Designing a minibinder against a DUF3006 domain

The binder covers a largely nonpolar stretch of strands, along with neighboring loops, on a DUF3006 domain-containing protein from a Clostridiales bacterium. It is a 92-residue minibinder that makes contact mainly through its first two helices.

Target sequence: MIDRFLSYSLRWACPIKLVYLQDGQMKTGNITVVSLGEDSFEYTTARKKTPQTMQVADVLAASYARGDDGDTLKKERQAQEKETDEG

Starting binder: QKKKLSKKEQKRRGRSLFINFYSYLRRRKELSLEAKKELFRQFIQVLKNGEDGPLDFISFEDRLSFLKEADGAEDLEGLEKVIKEIFEEFFQ

Predicted complex (target, then binder):
Amino acid sequence: MIDRFLSYSLRWACPIKLVYLQDGQMKTGNITVVSLGEDSFEYTTARKKTPQTMQVADVLAASYARGDDGDTLKKERQAQEKETDEG
Amino acid sequence: QKKKLSKKEQKRRGRSLFINFYSYLRRRKELSLEAKKELFRQFIQVLKNGEDGPLDFISFEDRLSFLKEADGAEDLEGLEKVIKEIFEEFFQ
């Protein structure tokens, strides 16, 4: 479940909402995944564009960000239009 | 000016968050009952305090009831039952 949201953020370069642990404290916020490893991933936020690293094990929950209903059909149509565009 | 999520959006986001949290607690078998209760308390708090409030459609009194029921759980099965009941009642 969480891996799906991490992959979604990476594929579409869009933010997702995470609930995660940092320094033993639970936090929530929007992040955008920029690379996804086996046990960790790199991400950015609106406030810090320099990639940071988080362990997957520290992520407790995920959802789409505000205003994002997870409409991959729109994103896939836009990608498909680019493939068929006459250049 | 803050804008509240619709009830439909709150449920969709809350459903995802609760399912993932429930799965997280089940995976962390090494955590004590009291550690899991503390995580649940923090989870409810961070969801209540966010600008995107997936619990906003749930009354204050119901949210306090969640915390009381979870705090009173005597074993892991009891705590998981409380979380599952919340999901079934509010996020199904």
């Amino acid at each position: 479940m969480i891996d799906r949201f991490l992959s979604y953020s990476l594929r579409w370069a869009c933010p997702i909402k995470l609930v995660y642990l940092q320094d033993g404290q639970m936090k929530t916020g929007n992040i955008t995944v920029v690379s996804l490893g086996e046990d960790s991933f790199e991400y950015t936020t609106a406030r810090k564009k320099t990639p940071q690293t988080m362990q997957v094990a520290d992520v407790l929950a995920a959802s789409y960000a505000r205003g994002d209903d997870g409409d991959t059909l729109k994103k896939e149509r836009q990608a498909q239009e680019k493939e068929t565009d006459e250049g | 000016q803050k804008k509240k999520l619709s009830k439909k959006e709150q449920k969709r986001r809350g459903r995802s968050l609760f399912i993932n949290f429930y799965s997280y607690l089940r995976r962390r078998k090494e955590l004590s009952l009291e550690a899991k209760k503390e995580l649940f308390r923090q989870f409810i708090q961070v969801l209540k305090n966010g600008e995107d409030g997936p619990l906003d459609f749930i009354s204050f009194e119901d949210r306090l009831s969640f915390l009381k029921e979870a705090d009173g759980a005597e074993d892991l099965e009891g705590l998981e039952k409380v979380i599952k009941e919340i999901f079934e009642e509010f996020f199904q």

All structures and binding effects here are computed, and none should be taken as an experimental finding. Each step makes substitutions in the working design, the best binder so far, and they are carried forward only where stated.

What does Tyr24Phe do in the binder's first helix, where the tyrosine rests against target Val59 and Leu60? The substitution is computed to be unfavorable. Phenylalanine keeps the Leu60 contact but not the one with Val59, so it may retain the ring's bulk while offering less in return.

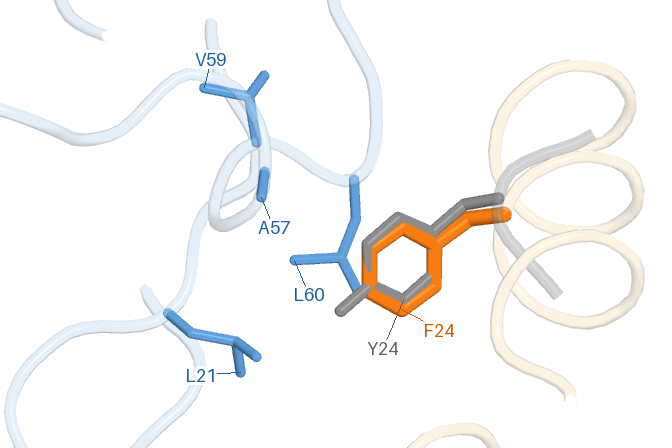
Tyr24Phe beside target Val59 and Leu60, with the old side chain gray, the new one orange and target residues blue. Only one of the repeated predictions is pictured each time, with dashes for its possible hydrogen bonds; the text goes by what most predictions agree on, which may be fewer bonds.

How does Ser16Trp + Tyr24Ala + Leu39Asp + Asp52Thr fare? Ser16 hydrogen-bonds to the target's Ala62 backbone, Tyr24 meets Val59 and Leu60, Leu39 touches Met26, and Asp52 forms a salt bridge with Arg66. The variant is predicted to bind far more weakly, and its placement on the target is unreliable. Crowding by tryptophan, a charge beside Met26 or the loss of the acidic residue could each contribute.

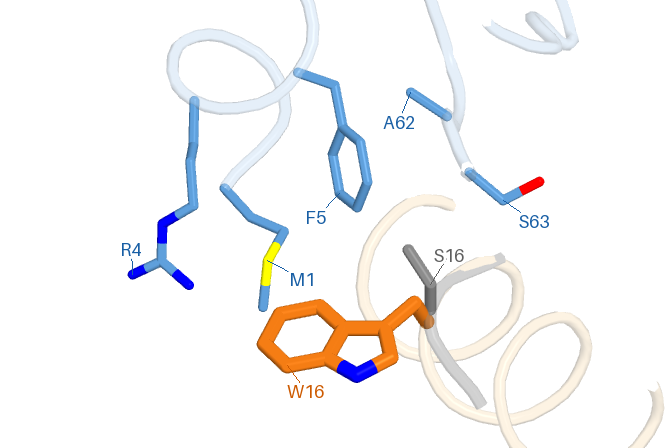
Ser16Trp near target Ala62 and Ser63.

What about Leu17Ile + Leu39Phe + Glu51Asp + Asp52Tyr? Binder Leu17 lies across target Ala61, Ala62 and Ser63, while Leu39 meets Met26, Asp52 pairs with Arg66, and Glu51 has no lasting contact. This is a much poorer predicted binder, with no dependable binding arrangement. Tyrosine cannot make the salt bridge, though the reshaped hydrophobic residues may matter as much.

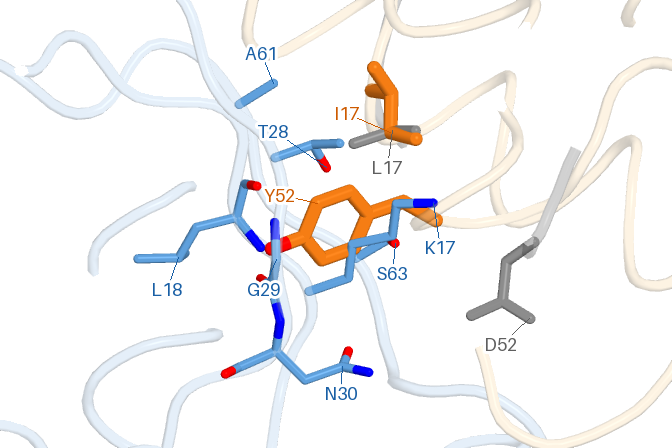
Asp52Tyr and Leu17Ile with target Lys17, Thr28, Ala61 and Ser63.

What follows from Gln42Tyr in the second helix, where glutamine leans on target Met26 and hydrogen-bonds to its backbone? It is expected to reduce affinity sharply, leaving the binder's position uncertain. A rigid ring probably cannot reproduce the flexible amide's fit to that backbone.

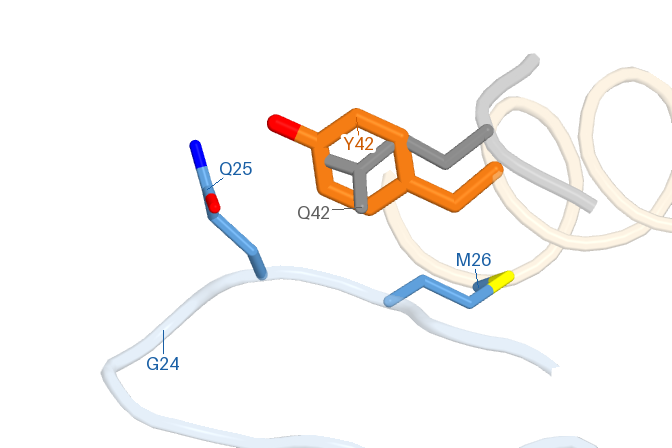
Gln42Tyr beside target Gly24, Gln25 and Met26.

And Tyr24Ser, which replaces the ring lying on target Val59 and Leu60? It is predicted to be beneficial and enters the working design. Serine still touches Leu60 and adds a hydrogen bond to its backbone. A short polar side chain seems to suit this strand better than either aromatic ring, perhaps by letting the helix settle closer.

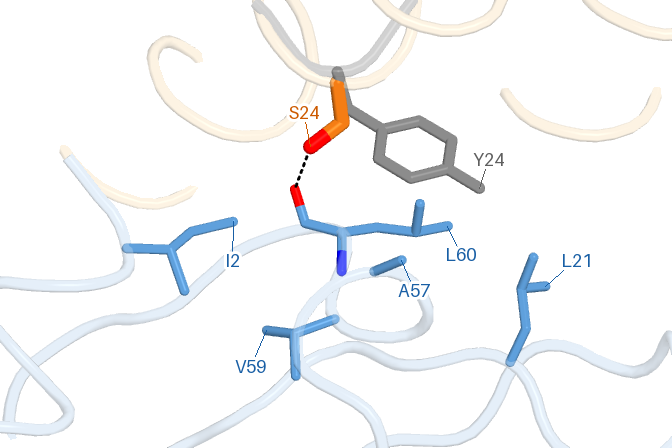
Tyr24Ser next to target Val59 and Leu60.

What is the effect of Asn20Tyr + Phe21Tyr + Leu39Phe + Pro54Tyr? Binder Asn20 hydrogen-bonds to the backbones of target Met1, Ile2 and Ala62, Phe21 sits on Leu60, Leu39 meets Met26, and Pro54 grazes Lys17. The set is computed to be strongly unfavorable, and no clear complex emerges. Larger side chains may overfill the interface, and tyrosine is unlikely to match asparagine's bonds.

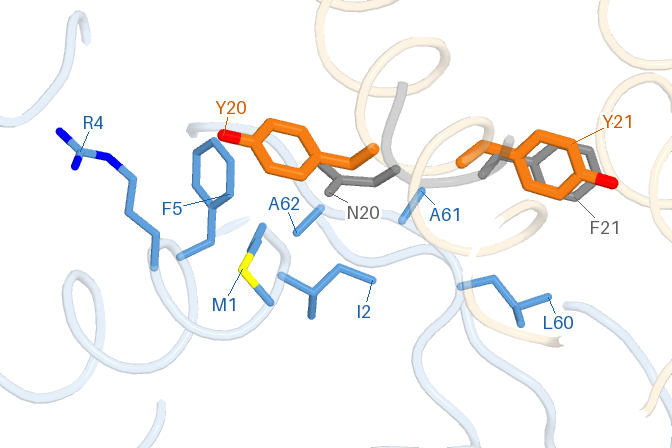
Asn20Tyr and Phe21Tyr near target Met1, Ile2, Leu60 and Ala62.

How does Arg12Lys + Ser16Glu + Phe21Ile + Arg28Met compare? Binder Arg12 brushes target Asp69, Ser16 bonds to Ala62, Phe21 covers Leu60, and Arg28 skims Leu21, Ala57 and Leu60. Predicted binding is far weaker, with no trustworthy placement. The substitutions at 16 and 21 disturb firmer contacts and are the likelier causes, though neither is isolated.

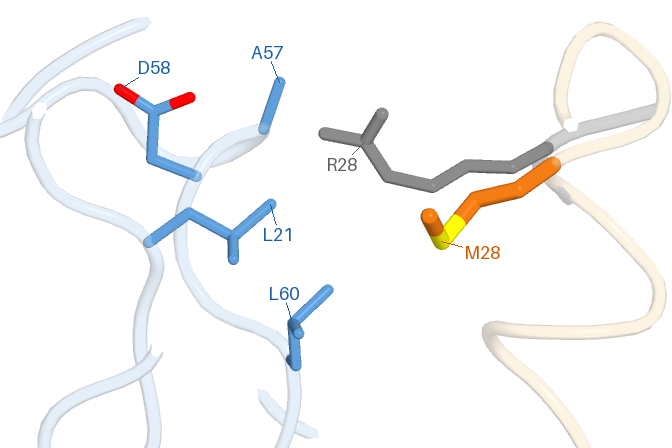
Arg28Met near target Leu21, Ala57 and Leu60.

What comes of Arg13Lys + Leu17Glu + Phe21Arg + Arg28Lys? Binder Arg13 bonds to the backbones of target Tyr64 and Ala65 while lying near the like-charged Lys17. Leu17 and Phe21 cover the strand from Leu60 to Ser63, and Arg28 makes only glancing contacts. The group is predicted to be highly deleterious, and the docking is unresolved. Burying two charges against a mostly nonpolar strand would plausibly be costly.

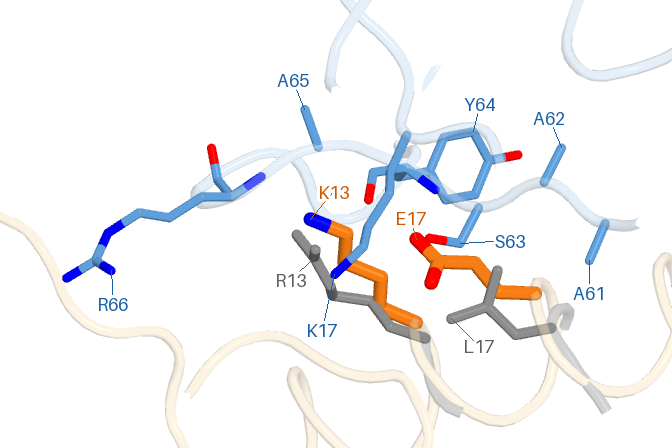
Arg13Lys and Leu17Glu with target Lys17 and the stretch from Ala61 to Arg66.

What does Phe21Leu do alone, given that the phenylalanine rests on target Leu60 and shares a backbone hydrogen bond with it? The result is a poorer predicted binder. Leucine only grazes Leu60 and Ala61, and the hydrogen bond is gone, although binder Arg13 gains contact with Arg66. Hydrophobicity alone seems insufficient without the ring's size and shape.

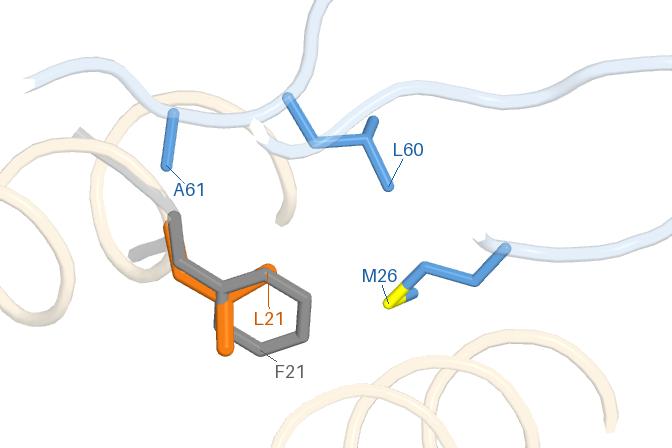
Phe21Leu beside target Met26, Leu60 and Ala61.

What about Asn20Gln, lengthening the amide that bonds to target Met1, Ile2 and Ala62? It is predicted to be neutral and is not kept. Of those bonds, glutamine retains only the one to Ala62. Binder Ser16 also loses its contacts, while Arg13 moves away from target Lys17 and bonds to the Asp68 backbone, so gains and losses may cancel.

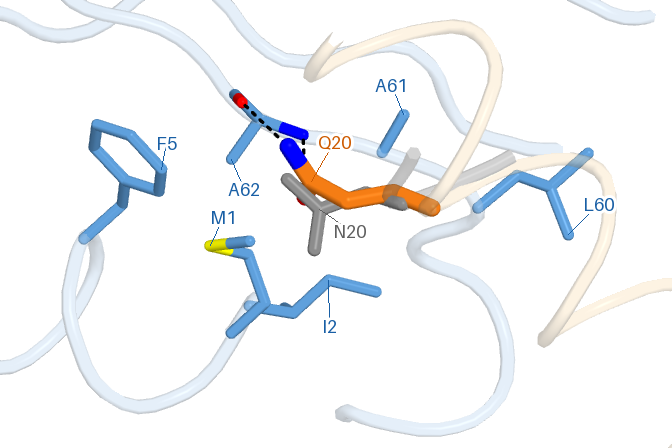
Asn20Gln among target Met1, Ile2, Ala61 and Ala62.

How does Lys4Arg + Arg13Glu + Leu17Phe + Phe21Tyr turn out? Binder Lys4 brushes target Arg66, Arg13 bonds to Tyr64 and Ala65 near Lys17, and Leu17 and Phe21 line the strand from Leu60 to Ser63. The combination is expected to reduce affinity greatly and cannot be placed with confidence. Enlarging both strand-facing residues may spoil their fit, but individual effects cannot be separated.

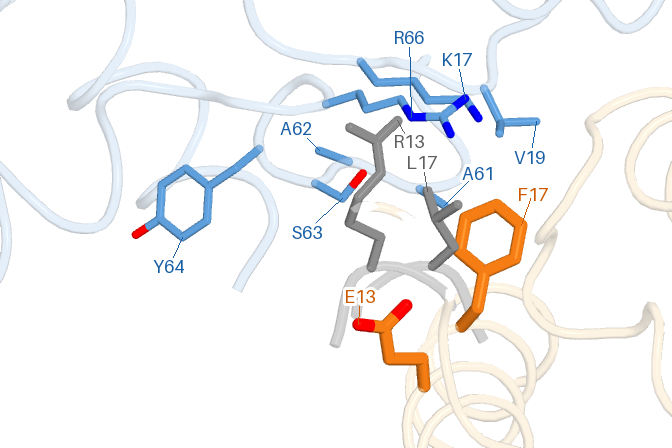
Leu17Phe and Arg13Glu near target Lys17, Ala61, Ser63 and Tyr64.

What happens with Lys3Arg, in the binder's opening loop, where lysine just reaches target Arg66? Predicted binding is essentially unchanged, so lysine stays. The new residue hydrogen-bonds to Arg66 through its backbone, an interaction that needs no particular side chain.

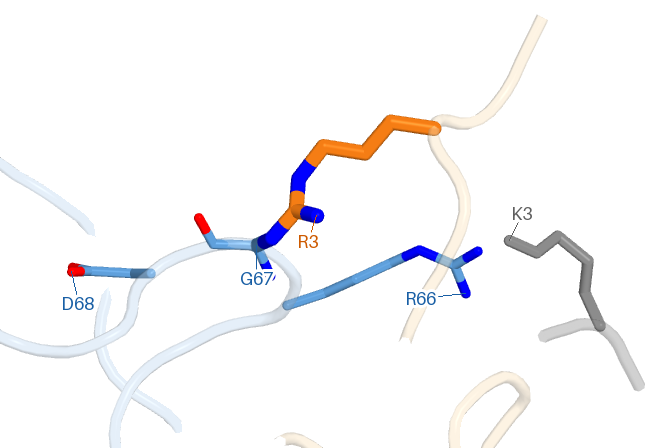
Lys3Arg near target Arg66, Gly67 and Asp68.

And Arg27Val, late in the first helix, where arginine lightly touches target Val59? It is computed to be neutral and is left out. Valine makes no lasting contact, suggesting that the original touch contributes little.

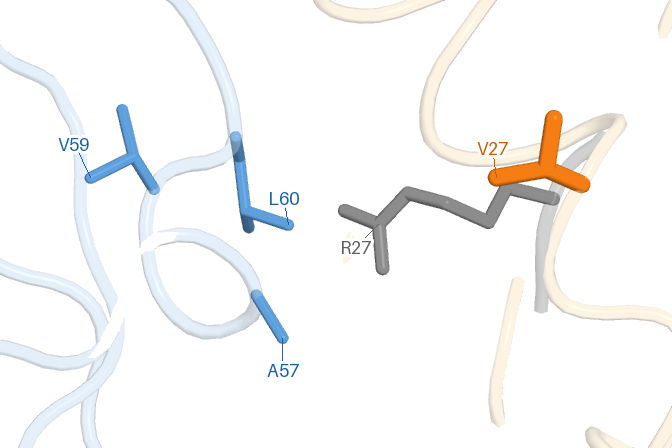
Arg27Val near target Ala57, Val59 and Leu60.

What does Leu5Met + Gln10Leu + Arg13Glu + Lys68Arg bring? Binder Leu5 leans on target Arg66, and Arg13 bonds to Tyr64 and Ala65 beside the positive Lys17. Gln10 and Lys68 have no steady partners. This variant is predicted to bind more tightly and becomes the working design.

Met5 keeps the Arg66 contact, Leu10 and Arg68 make none that last, and Glu13 trades the backbone bonds for a salt bridge with target Lys17. Turning repulsion into attraction is a plausible explanation, but Arg13Glu is never tried alone, and its earlier combination fared badly.

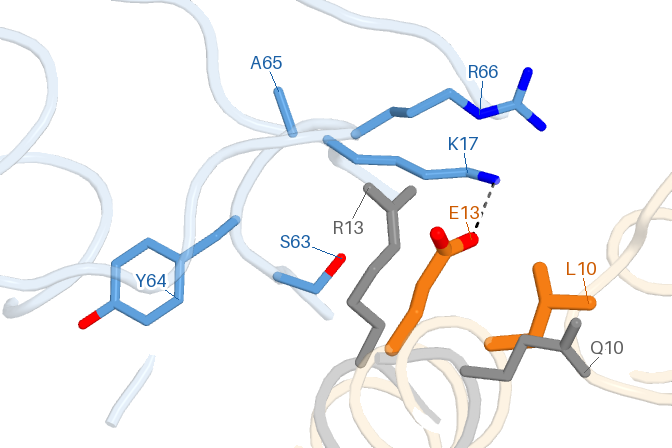
Arg13Glu and Gln10Leu with target Lys17, Tyr64, Ala65 and Arg66.

What is the result of Arg27Leu + Leu39Ala + Gln42Glu + Phe43Leu? Binder Arg27 now lacks a steady contact, while Leu39, Gln42 and Phe43 surround target Met26, with Leu39 also reaching Leu21 and Phe43 reaching Val19. The set is computed to be very unfavorable, leaving the binding mode undefined. Two smaller side chains and a new charge probably weaken the enclosure around Met26.

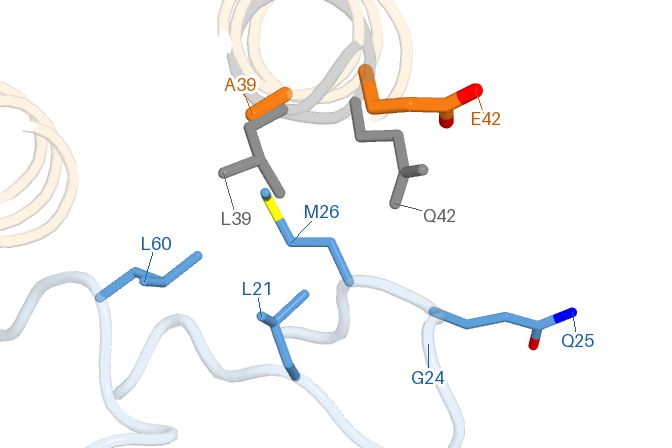
Gln42Glu and Leu39Ala near target Leu21, Gln25 and Met26.

How does Met5Ala + Glu13Gln + Phe21Tyr + Leu47Val perform? Binder Met5 touches target Arg66, Glu13 pairs with Lys17, Phe21 covers Leu60, and Leu47 grazes Val19. It is a far poorer predicted binder, with no reliable orientation. Uncharged glutamine cannot form the salt bridge, although the other substitutions may share the cost.

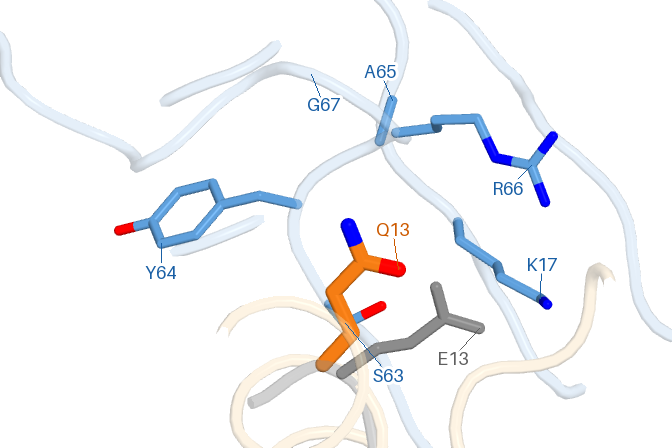
Glu13Gln near target Lys17, Ser63 and Tyr64.

What about Glu13Asp + Leu17Arg + Arg28Trp + Glu51Tyr? Binder Glu13 pairs with target Lys17, Leu17 spans Ala61 to Ser63, Arg28 now bonds to the Ala57 backbone, and Glu51 brushes Arg66. Together the substitutions are predicted to be severely deleterious, and the complex is poorly defined. Arginine may be too long and polar for leucine's place, and aspartate may fall short of Lys17.

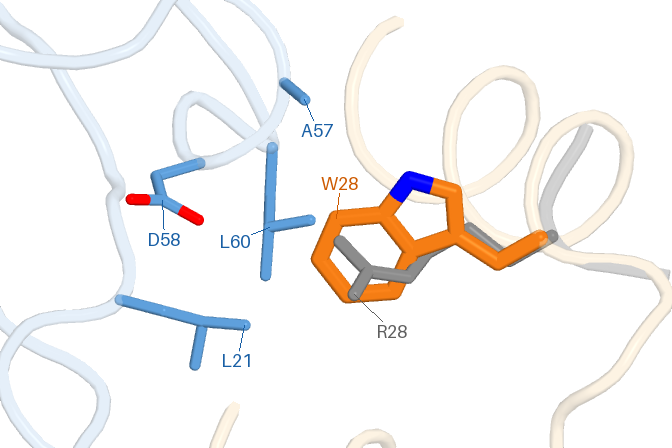
Arg28Trp near target Leu21, Ala57 and Leu60.

What does Phe21Thr do in place of the ring on target Leu60? The variant is predicted to bind much more weakly. Threonine touches Met26 and Leu60, but the binder shifts: its Ser16 loses the target's Ala62 and Ser63, and new contacts from its Leu25 and Asp52 evidently do not compensate. As with leucine, the result suggests that the ring helps seat the helix.

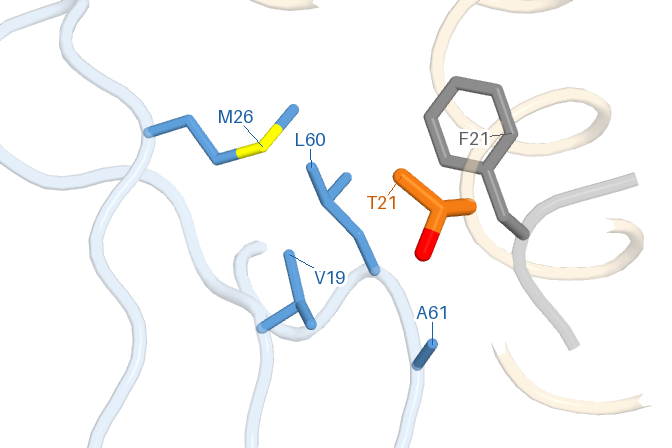
Phe21Thr among target Val19, Met26, Leu60 and Ala61.

How does Lys3Ala + Leu17Ile + Phe43Arg + Glu51Met fare? Binder Lys3 and Glu51 skim target Arg66, Leu17 spans Ala61 to Ser63, and Phe43 lies against Val19 and Met26. A large drop in affinity is expected, and no placement is convincing. A charge on the hydrophobic Val19 and Met26 patch is a likely liability, though Leu17Ile may contribute.

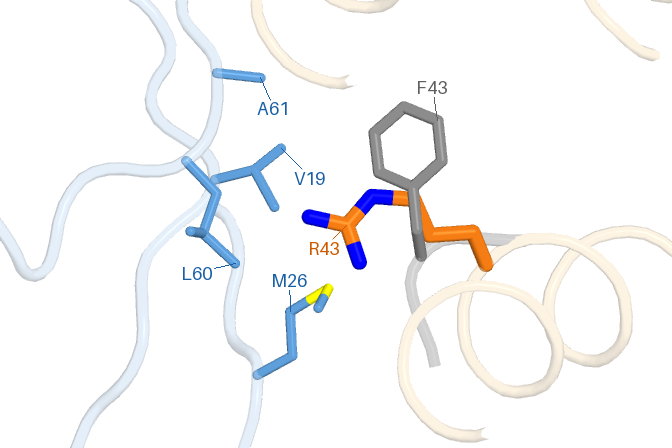
Phe43Arg near target Val19, Met26 and Leu60.

The best design overall carries Leu5Met + Gln10Leu + Arg13Glu + Tyr24Ser + Lys68Arg. It is a far better predicted binder than the start, with a confidently modelled interface.

Final binder: QKKKMSKKELKREGRSLFINFYSSLRRRKELSLEAKKELFRQFIQVLKNGEDGPLDFISFEDRLSFLREADGAEDLEGLEKVIKEIFEEFFQ

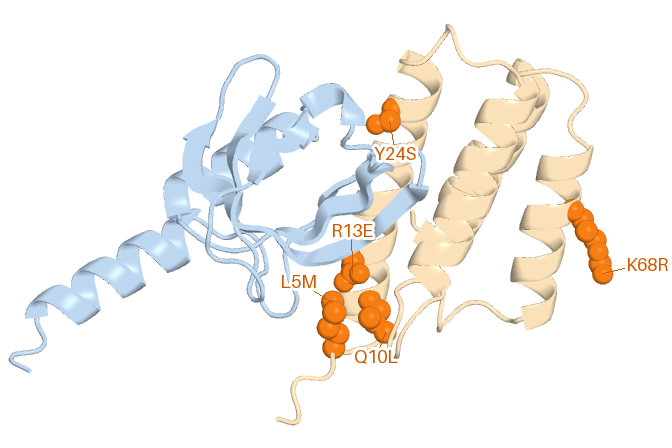
The final complex, with the target pale blue, the binder pale orange and side chains that differ from the start as orange spheres.

What does this target want from a binder? Along its strand from Leu60 to Ser63, the predictions favor phenylalanine at binder position 21 and a small hydrogen-bonding serine at 24, both supported by single substitutions. An amide at 20, either asparagine or glutamine, reaches the Ala62 backbone. Ser16 and Leu17 complete this face, though they are varied only in groups.

Around target Met26, the predictions favor glutamine at 42, flanked by hydrophobic Leu39, Phe43 and Val46. Glutamate at 13 appears to suit target Lys17, while Met5 and Arg28 hold the edges at Arg66 and Ala57. The modelled results argue against a smaller side chain at 21 or tyrosine at 42 and, less directly, against charges at 17, 39 or 43 or extra bulk along the strand.